Designing a minibinder against THEM4, mutation by mutation

The target is acyl-coenzyme A thioesterase THEM4: MSDGTAGTRTRTVTWGDFREGVAAAKSLSGLEYLRAIVRGEVPGAPIAALMGFAPVEVSEGRAVFVVEPAEYHYNPIGTVHGGLAATLLDSALGCAVHSTLPVGAGYTTLELHVNMVRAISQDTGKLTCTGEVIHVGGRVATAQARLTDADGKLYAHGTTTCMVFRPPGPGGRE

The starting minibinder is: MADPLSEEDLQYFKDAYREAAEHLIASYSDLSGSSLNLQNVFWYFKDGKTYEVELRYDDGEVSVSARLI

A model of the two together, with the target as the first chain:
Amino acid sequence: MSDGTAGTRTRTVTWGDFREGVAAAKSLSGLEYLRAIVRGEVPGAPIAALMGFAPVEVSEGRAVFVVEPAEYHYNPIGTVHGGLAATLLDSALGCAVHSTLPVGAGYTTLELHVNMVRAISQDTGKLTCTGEVIHVGGRVATAQARLTDADGKLYAHGTTTCMVFRPPGPGGRE
Amino acid sequence: MADPLSEEDLQYFKDAYREAAEHLIASYSDLSGSSLNLQNVFWYFKDGKTYEVELRYDDGEVSVSARLI
């Protein structure tokens, strides 16, 4: 990062090569892949590094992310930008769906719906985003997620609808 | 390198996307019969290759394309 001037904020961010994650994903179930990210064995999403959030727990149908809100998350008028909450919800929702999928299957998000219910500031402290599947069918999955603080206070929540794909192939299991 | 995604796979993605899109439309009862346009792009891994798959839903019509990357 270049040097800042007086009054200027600077933050250095690094992230892993996403191609390592792609290579790992080819041979792992969704759950195995996401747990490898949690354990630091595979790079997480670059946007997570950029925005400063991380997955901390994954089980089948459930994913948990954490973030510490900071000034660099702010909108221009002094509160955390709603985009941080939206990105955390999207990550937890998608990973909850992904954690149910076998090797070779995948998903893509069709809808992200977000409700912002409480303003976030750097004084809020650690936030936890918990995503849980509602339904995982052969072609459609839905999930819900909540963003809460240590006291359980709700800041945002959302839902997703995903297409799930398990194309037929040599490994078409029964 | 130029092995295209099979017609079976392409048809699978068409059918899956149509079903998922129409599920989404149905969840918004006030949008029944309305125009909807969707697009999704994702990576699909098969036989050691990576494909970029693009799906479009344009008012009931689904199209699919794939390219090797």

All structures and binding effects described here come from computer models, not from measurement.

The first trial makes Y28→M + Y44→T in the starting binder, our initial reference, and is expected to hurt. Aromatic side chains in a loop and the first strand give way to smaller ones. Neither the start nor this variant can be placed reliably on the target, so no contact explains the difference.

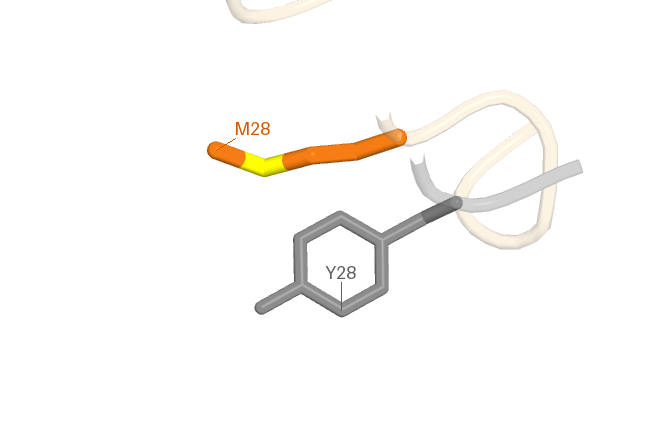
Y28→M, with the old binder laid onto the new pose and no target residue near enough to draw; close-ups show old side chains in gray, new ones in orange and target residues in blue. Dashes in these pictures mark polar contacts in a single prediction; some don't hold up in repeat predictions, and the text doesn't count them.

With F42→H, the modelled interaction gets weaker. A hydrophobic ring on the binder's first strand becomes smaller and more polar, but the binding position is uncertain both before and after.

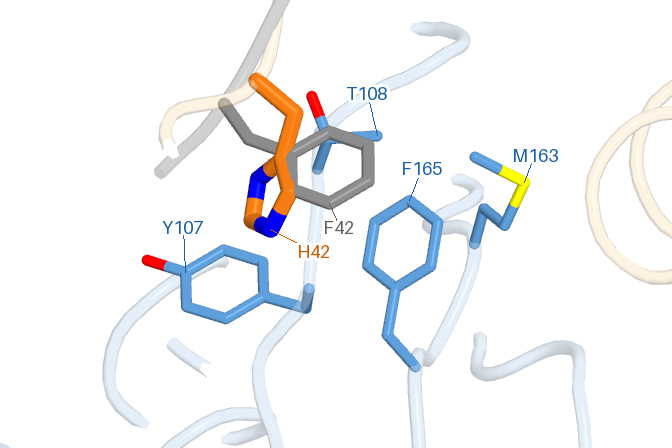
F42→H near target Y107, T108, M163 and F165.

N40→L + D47→P is predicted to bind more weakly. It removes a hydrogen-bonding amide from the first strand and puts a rigid proline in a loop. With no dependable pose, neither mutation can be singled out.

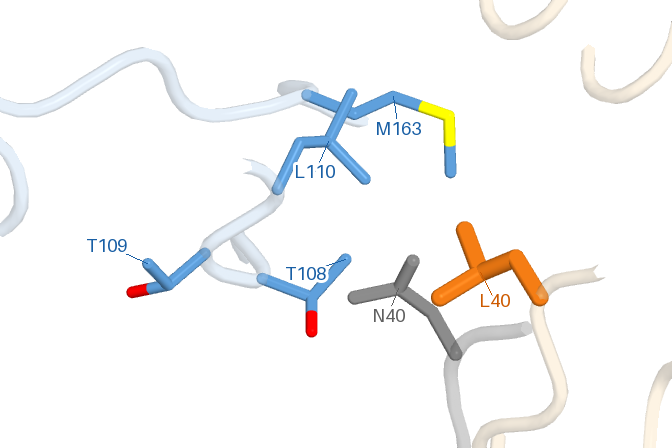
N40→L near target T108, T109, L110 and M163.

Next, D9→N + F42→D is expected to hurt. The binder's first helix loses a negative charge and its first strand gains one, and the pose stays unresolved. Both polar replacements of F42 have fared worse, which hints at a preference for a hydrophobic residue, although the second is not tested alone.

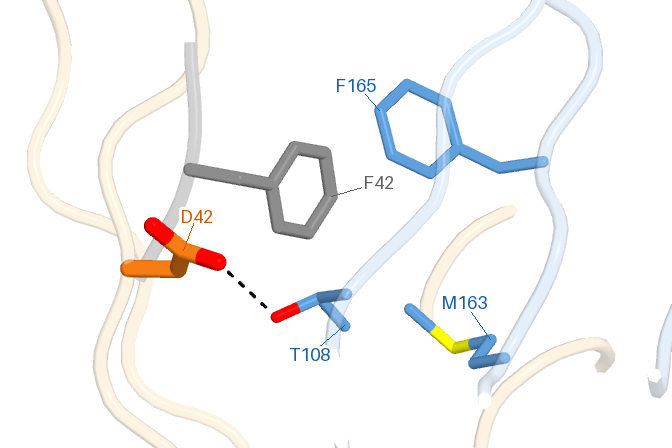
F42→D near target T108, M163 and F165.

Y17→L + H23→V weakens the modelled interaction. Two rings on the first helix become branched aliphatic side chains, again without a trustworthy placement from which to read contacts.

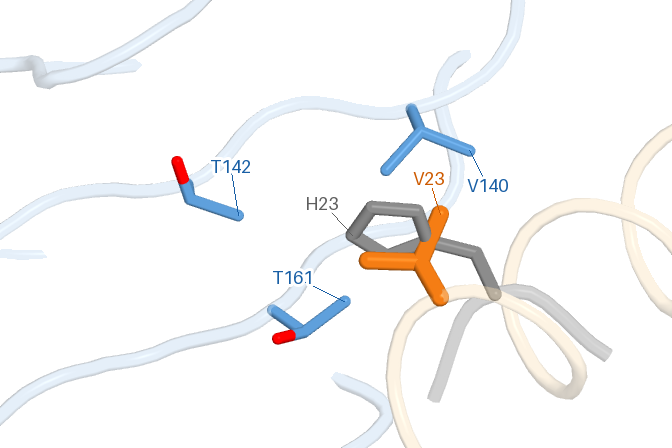
H23→V near target V140, T142 and T161.

The binder carrying Y12→L is predicted to bind more weakly. This helix position loses both its ring and its hydroxyl, and the uncertain pose cannot tell us which matters. The starting design remains the reference.

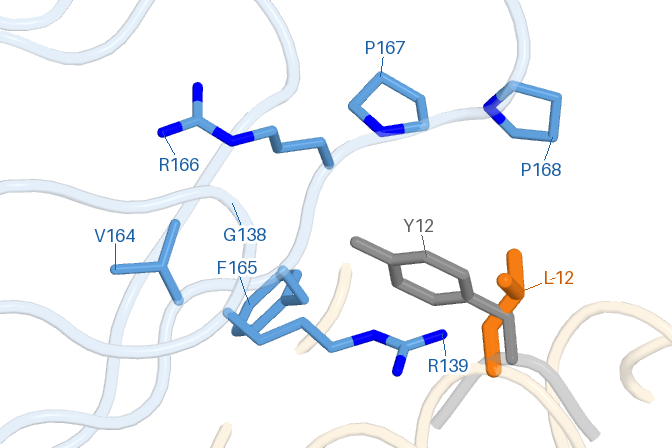
Y12→L near target G138, R139 and V164 through P168.

H23→F + Y28→H is expected to help, and it becomes the reference. The binder now takes up a well-defined position. Its F23, on the first helix, rests against target V140, T142 and T161, while its loop residue H28 hydrogen-bonds to target E111. Valine and the methyl groups of threonine offer a nonpolar surface that plausibly suits phenylalanine better than histidine. At position 28, histidine can donate a hydrogen bond to a carboxylate. Both contacts make chemical sense, but their contributions cannot be separated.

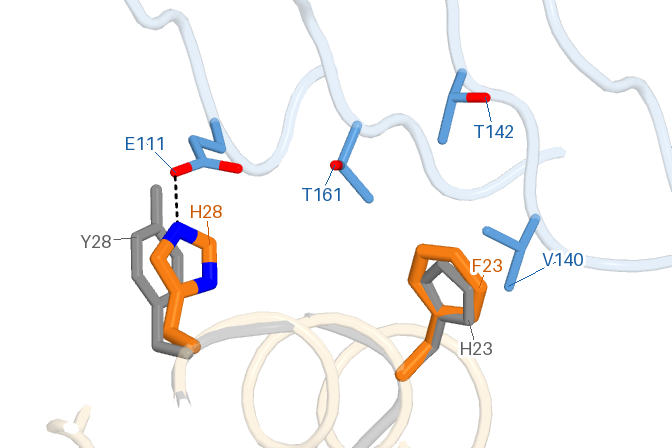
H23→F + Y28→H with target E111, V140, T142 and T161.

With W43→L + E54→R + D58→V, the modelled interaction gets stronger, and all three are carried forward. On the binder's first strand, W43 touched target F18 and V22, whereas leucine touches only V22. Positions 54 and 58, on the second strand, have no lasting contact with the target before or after. The contacts therefore do not explain the gain. A less bulky fit or the removal of two negative charges might contribute.

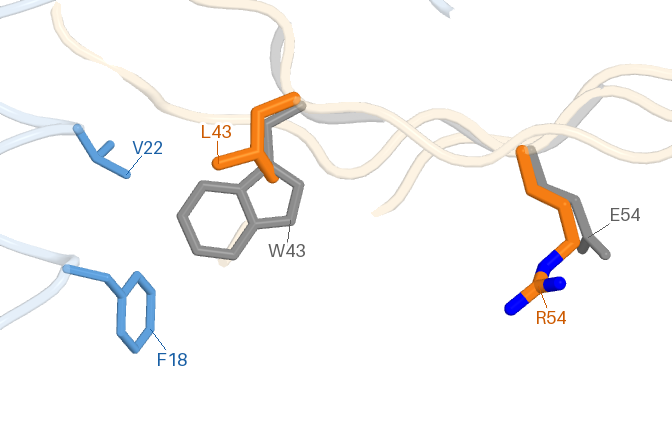
W43→L and E54→R, with target F18 and V22.

Y17→M + Y44→W is expected to hurt. Binder Y17 lay against target L110 and M163, and methionine keeps only M163. At binder position 44, tryptophan meets target F165 and P167 just as tyrosine did. Elsewhere, binder L24 gains target L110 and T161, but binder Y12 and F13 lose target P167, and binder F42 loses target M163. The packing shifts across the interface, and either mutation could be responsible.

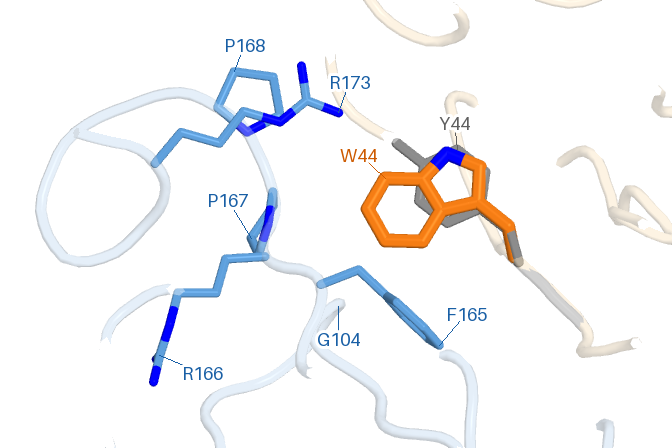
Y44→W with target G104, F165 through P168, and R173.

F45→M leaves predicted binding about the same, and the reference is kept. Like phenylalanine, methionine at this first-strand position lies against V22, A25 and K26 on a target helix, although binder T50 loses its hydrogen bond to target K26. This patch seems to accept a flexible hydrophobic side chain as readily as a ring.

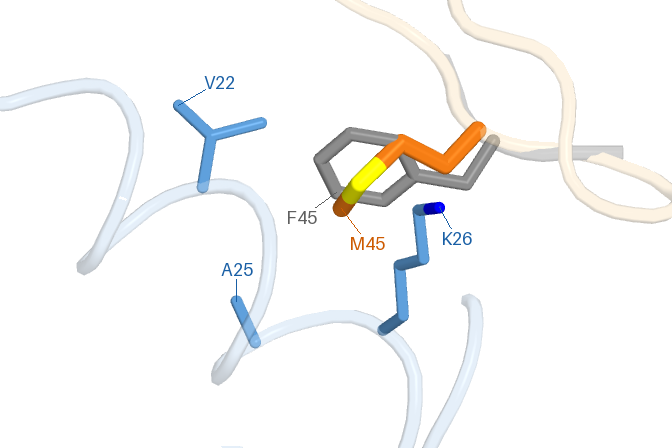
F45→M with target V22, A25 and K26.

Y17→L, this time on its own, weakens the modelled interaction. Leucine keeps target M163 but loses target L110, as methionine did. Binder N40 also stops packing against target T108, while binder L24 picks up target T161. Leucine may be too short to span the two hydrophobic residues that tyrosine covers.

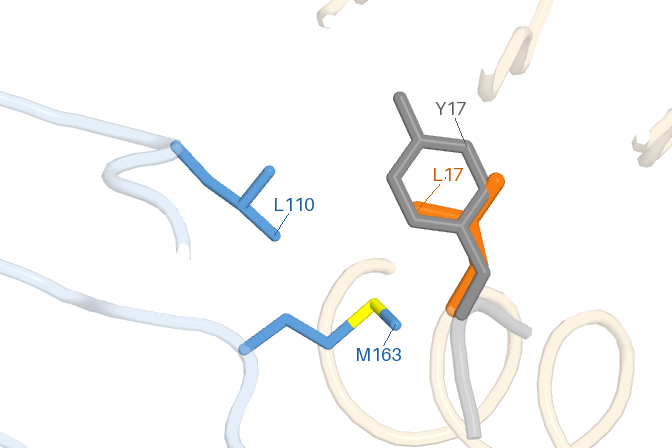
Y17→L with target L110 and M163.

H28→D + F45→W makes little predicted difference and is not adopted. Binder D28 trades the hydrogen bond to target E111 for a close approach of two negative charges. Binder W45 keeps target A25 and K26 but loses V22. Both changes look unfavorable, so the contacts do not account for the even result. An exposed loop may tolerate the repulsion, or the two effects may offset each other.

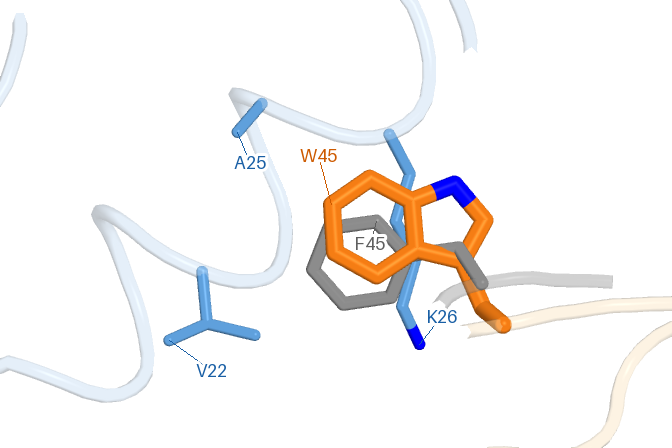
F45→W with target V22, A25 and K26.

The L24→I variant is predicted to bind more tightly and becomes the reference. Leucine at this helix position touched only target E111, while isoleucine also reaches target L110 and T161. Binder H28 adds a hydrogen bond to target H113, though binder Y12 loses packing with target R166 and P167, and binder F13 with P167. Since the two side chains are isomers, the gain probably comes from shape: branching nearer the backbone seems to fit these target strands better.

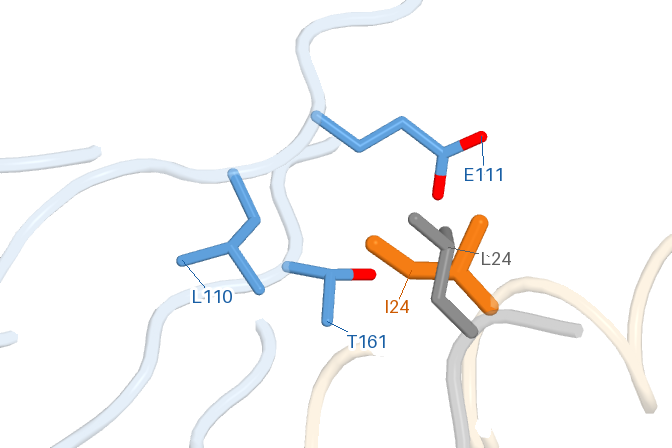
L24→I with target L110, E111 and T161.

With L43→T + L55→F, the modelled interaction gets much weaker. In the reference, binder L43 touches target V22 and binder L55 touches target M163. Afterwards, the binder no longer has a reliable pose. Threonine offers less hydrophobic surface, and phenylalanine may crowd the interface or the binder's own core, but the trial cannot distinguish these causes.

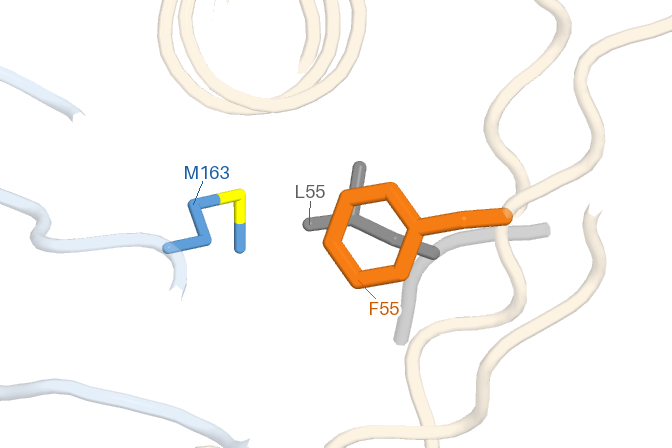
L55→F with target M163.

Y12→W is expected to hurt greatly. Binder Y12 sits against target F165 and R173 and hydrogen-bonds to the backbone of target R166. Tryptophan spreads over target R139, F165, R166, P167 and P168, but loses the hydrogen bond and the R173 contact. Leucine also fared worse here, so tyrosine's particular pairing of ring and hydroxyl appears to matter more than broad contact.

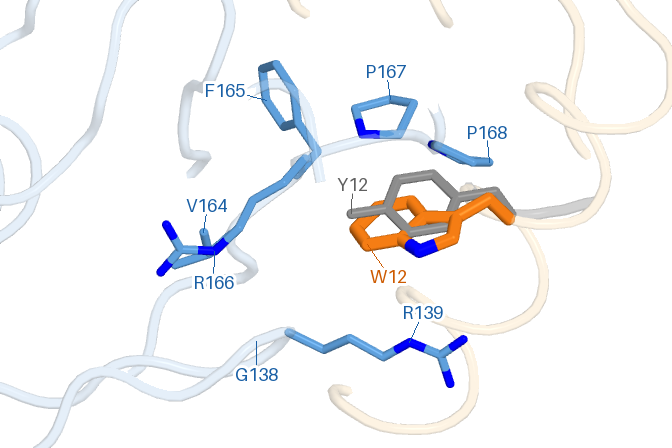
Y12→W with target G138, R139 and V164 through P168.

The Y17→F variant is predicted to bind far more weakly. Phenylalanine still touches target L110 and M163, so reaching both cannot be the whole requirement at this position. Binder N40 loses its packing against target T108, as it did with Y17→L. The hydroxyl, absent from every replacement tried here, may help position neighboring side chains. No hydrogen bond from it to the target is seen, however, and the contacts do not explain so large a drop.

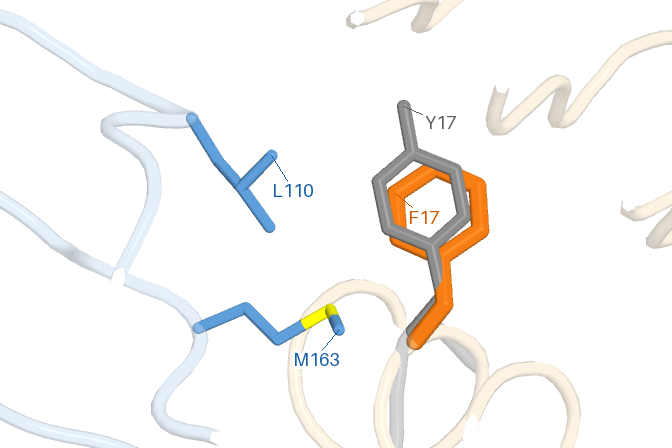
Y17→F with target L110 and M163.

G33→A + S35→T is expected to help, and both mutations are kept. These binder loop positions make no persistent contact with the target in either version. Alanine and threonine restrict the backbone more than glycine and serine, so a steadier loop is a possible reason, though the contacts offer no evidence for it.

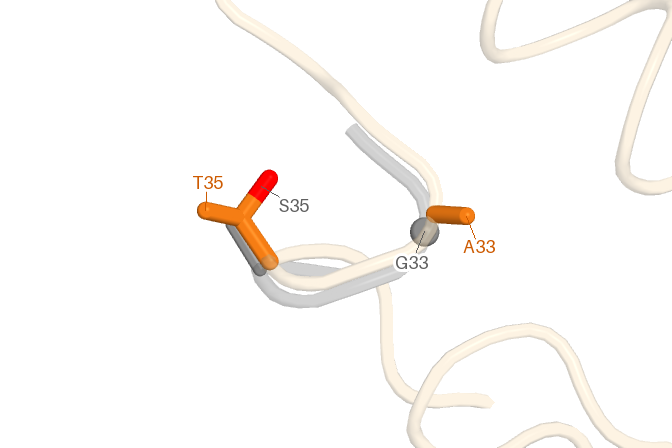
G33→A + S35→T, with no target residue near enough to draw.

That variant is the best overall. It carries H23→F + L24→I + Y28→H + G33→A + S35→T + W43→L + E54→R + D58→V, has a confidently modelled interface, and is predicted to bind far more tightly than the start.

Its sequence is: MADPLSEEDLQYFKDAYREAAEFIIASHSDLSASTLNLQNVFLYFKDGKTYEVRLRYVDGEVSVSARLI

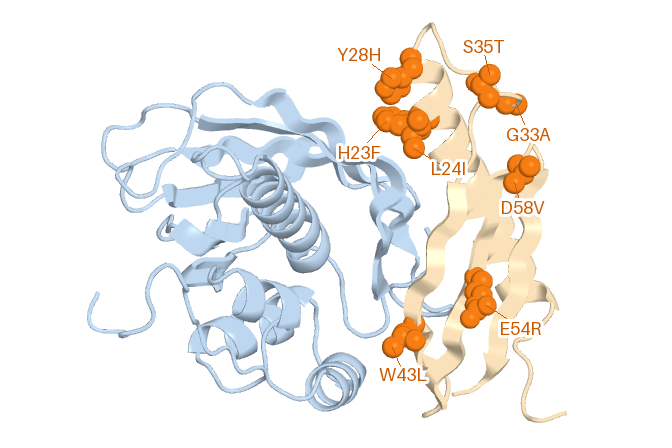
The final complex, with the target in pale blue, the binder in pale orange and side chains that differ from the start as orange spheres.

For this target, the predictions favor hydrophobic coverage of the strand surface around L110, T161, M163 and F165. On the binder's helix, that means phenylalanine at 23 against target V140, T142 and T161, isoleucine at 24 against L110, E111 and T161, and tyrosine at 17 across L110 and M163. Binder F13, A16, A20, L38, F42 and L55 complete this coverage. A second patch, target V22, A25 and K26, takes binder L43 and a sizeable hydrophobic residue at 45, where phenylalanine and methionine do about equally well.

Polar contacts surround this core in the model. Binder Y12 hydrogen-bonds to the backbone of target R166, H28 to target E111 and H113, N40 to target T108 and the T109 backbone, Y44 to target R173, and T50 to target K26. Binder D9 and E19 form salt bridges with target R173 and R139, respectively. Most of these pairings are not tested in isolation.

Above all, the predictions favor keeping the binder's tyrosines at 12 and 17, where even other aromatic residues are costly. They also argue against combining threonine at 43 with phenylalanine at 55 and, less firmly because the poses were uncertain, against polar residues at 42.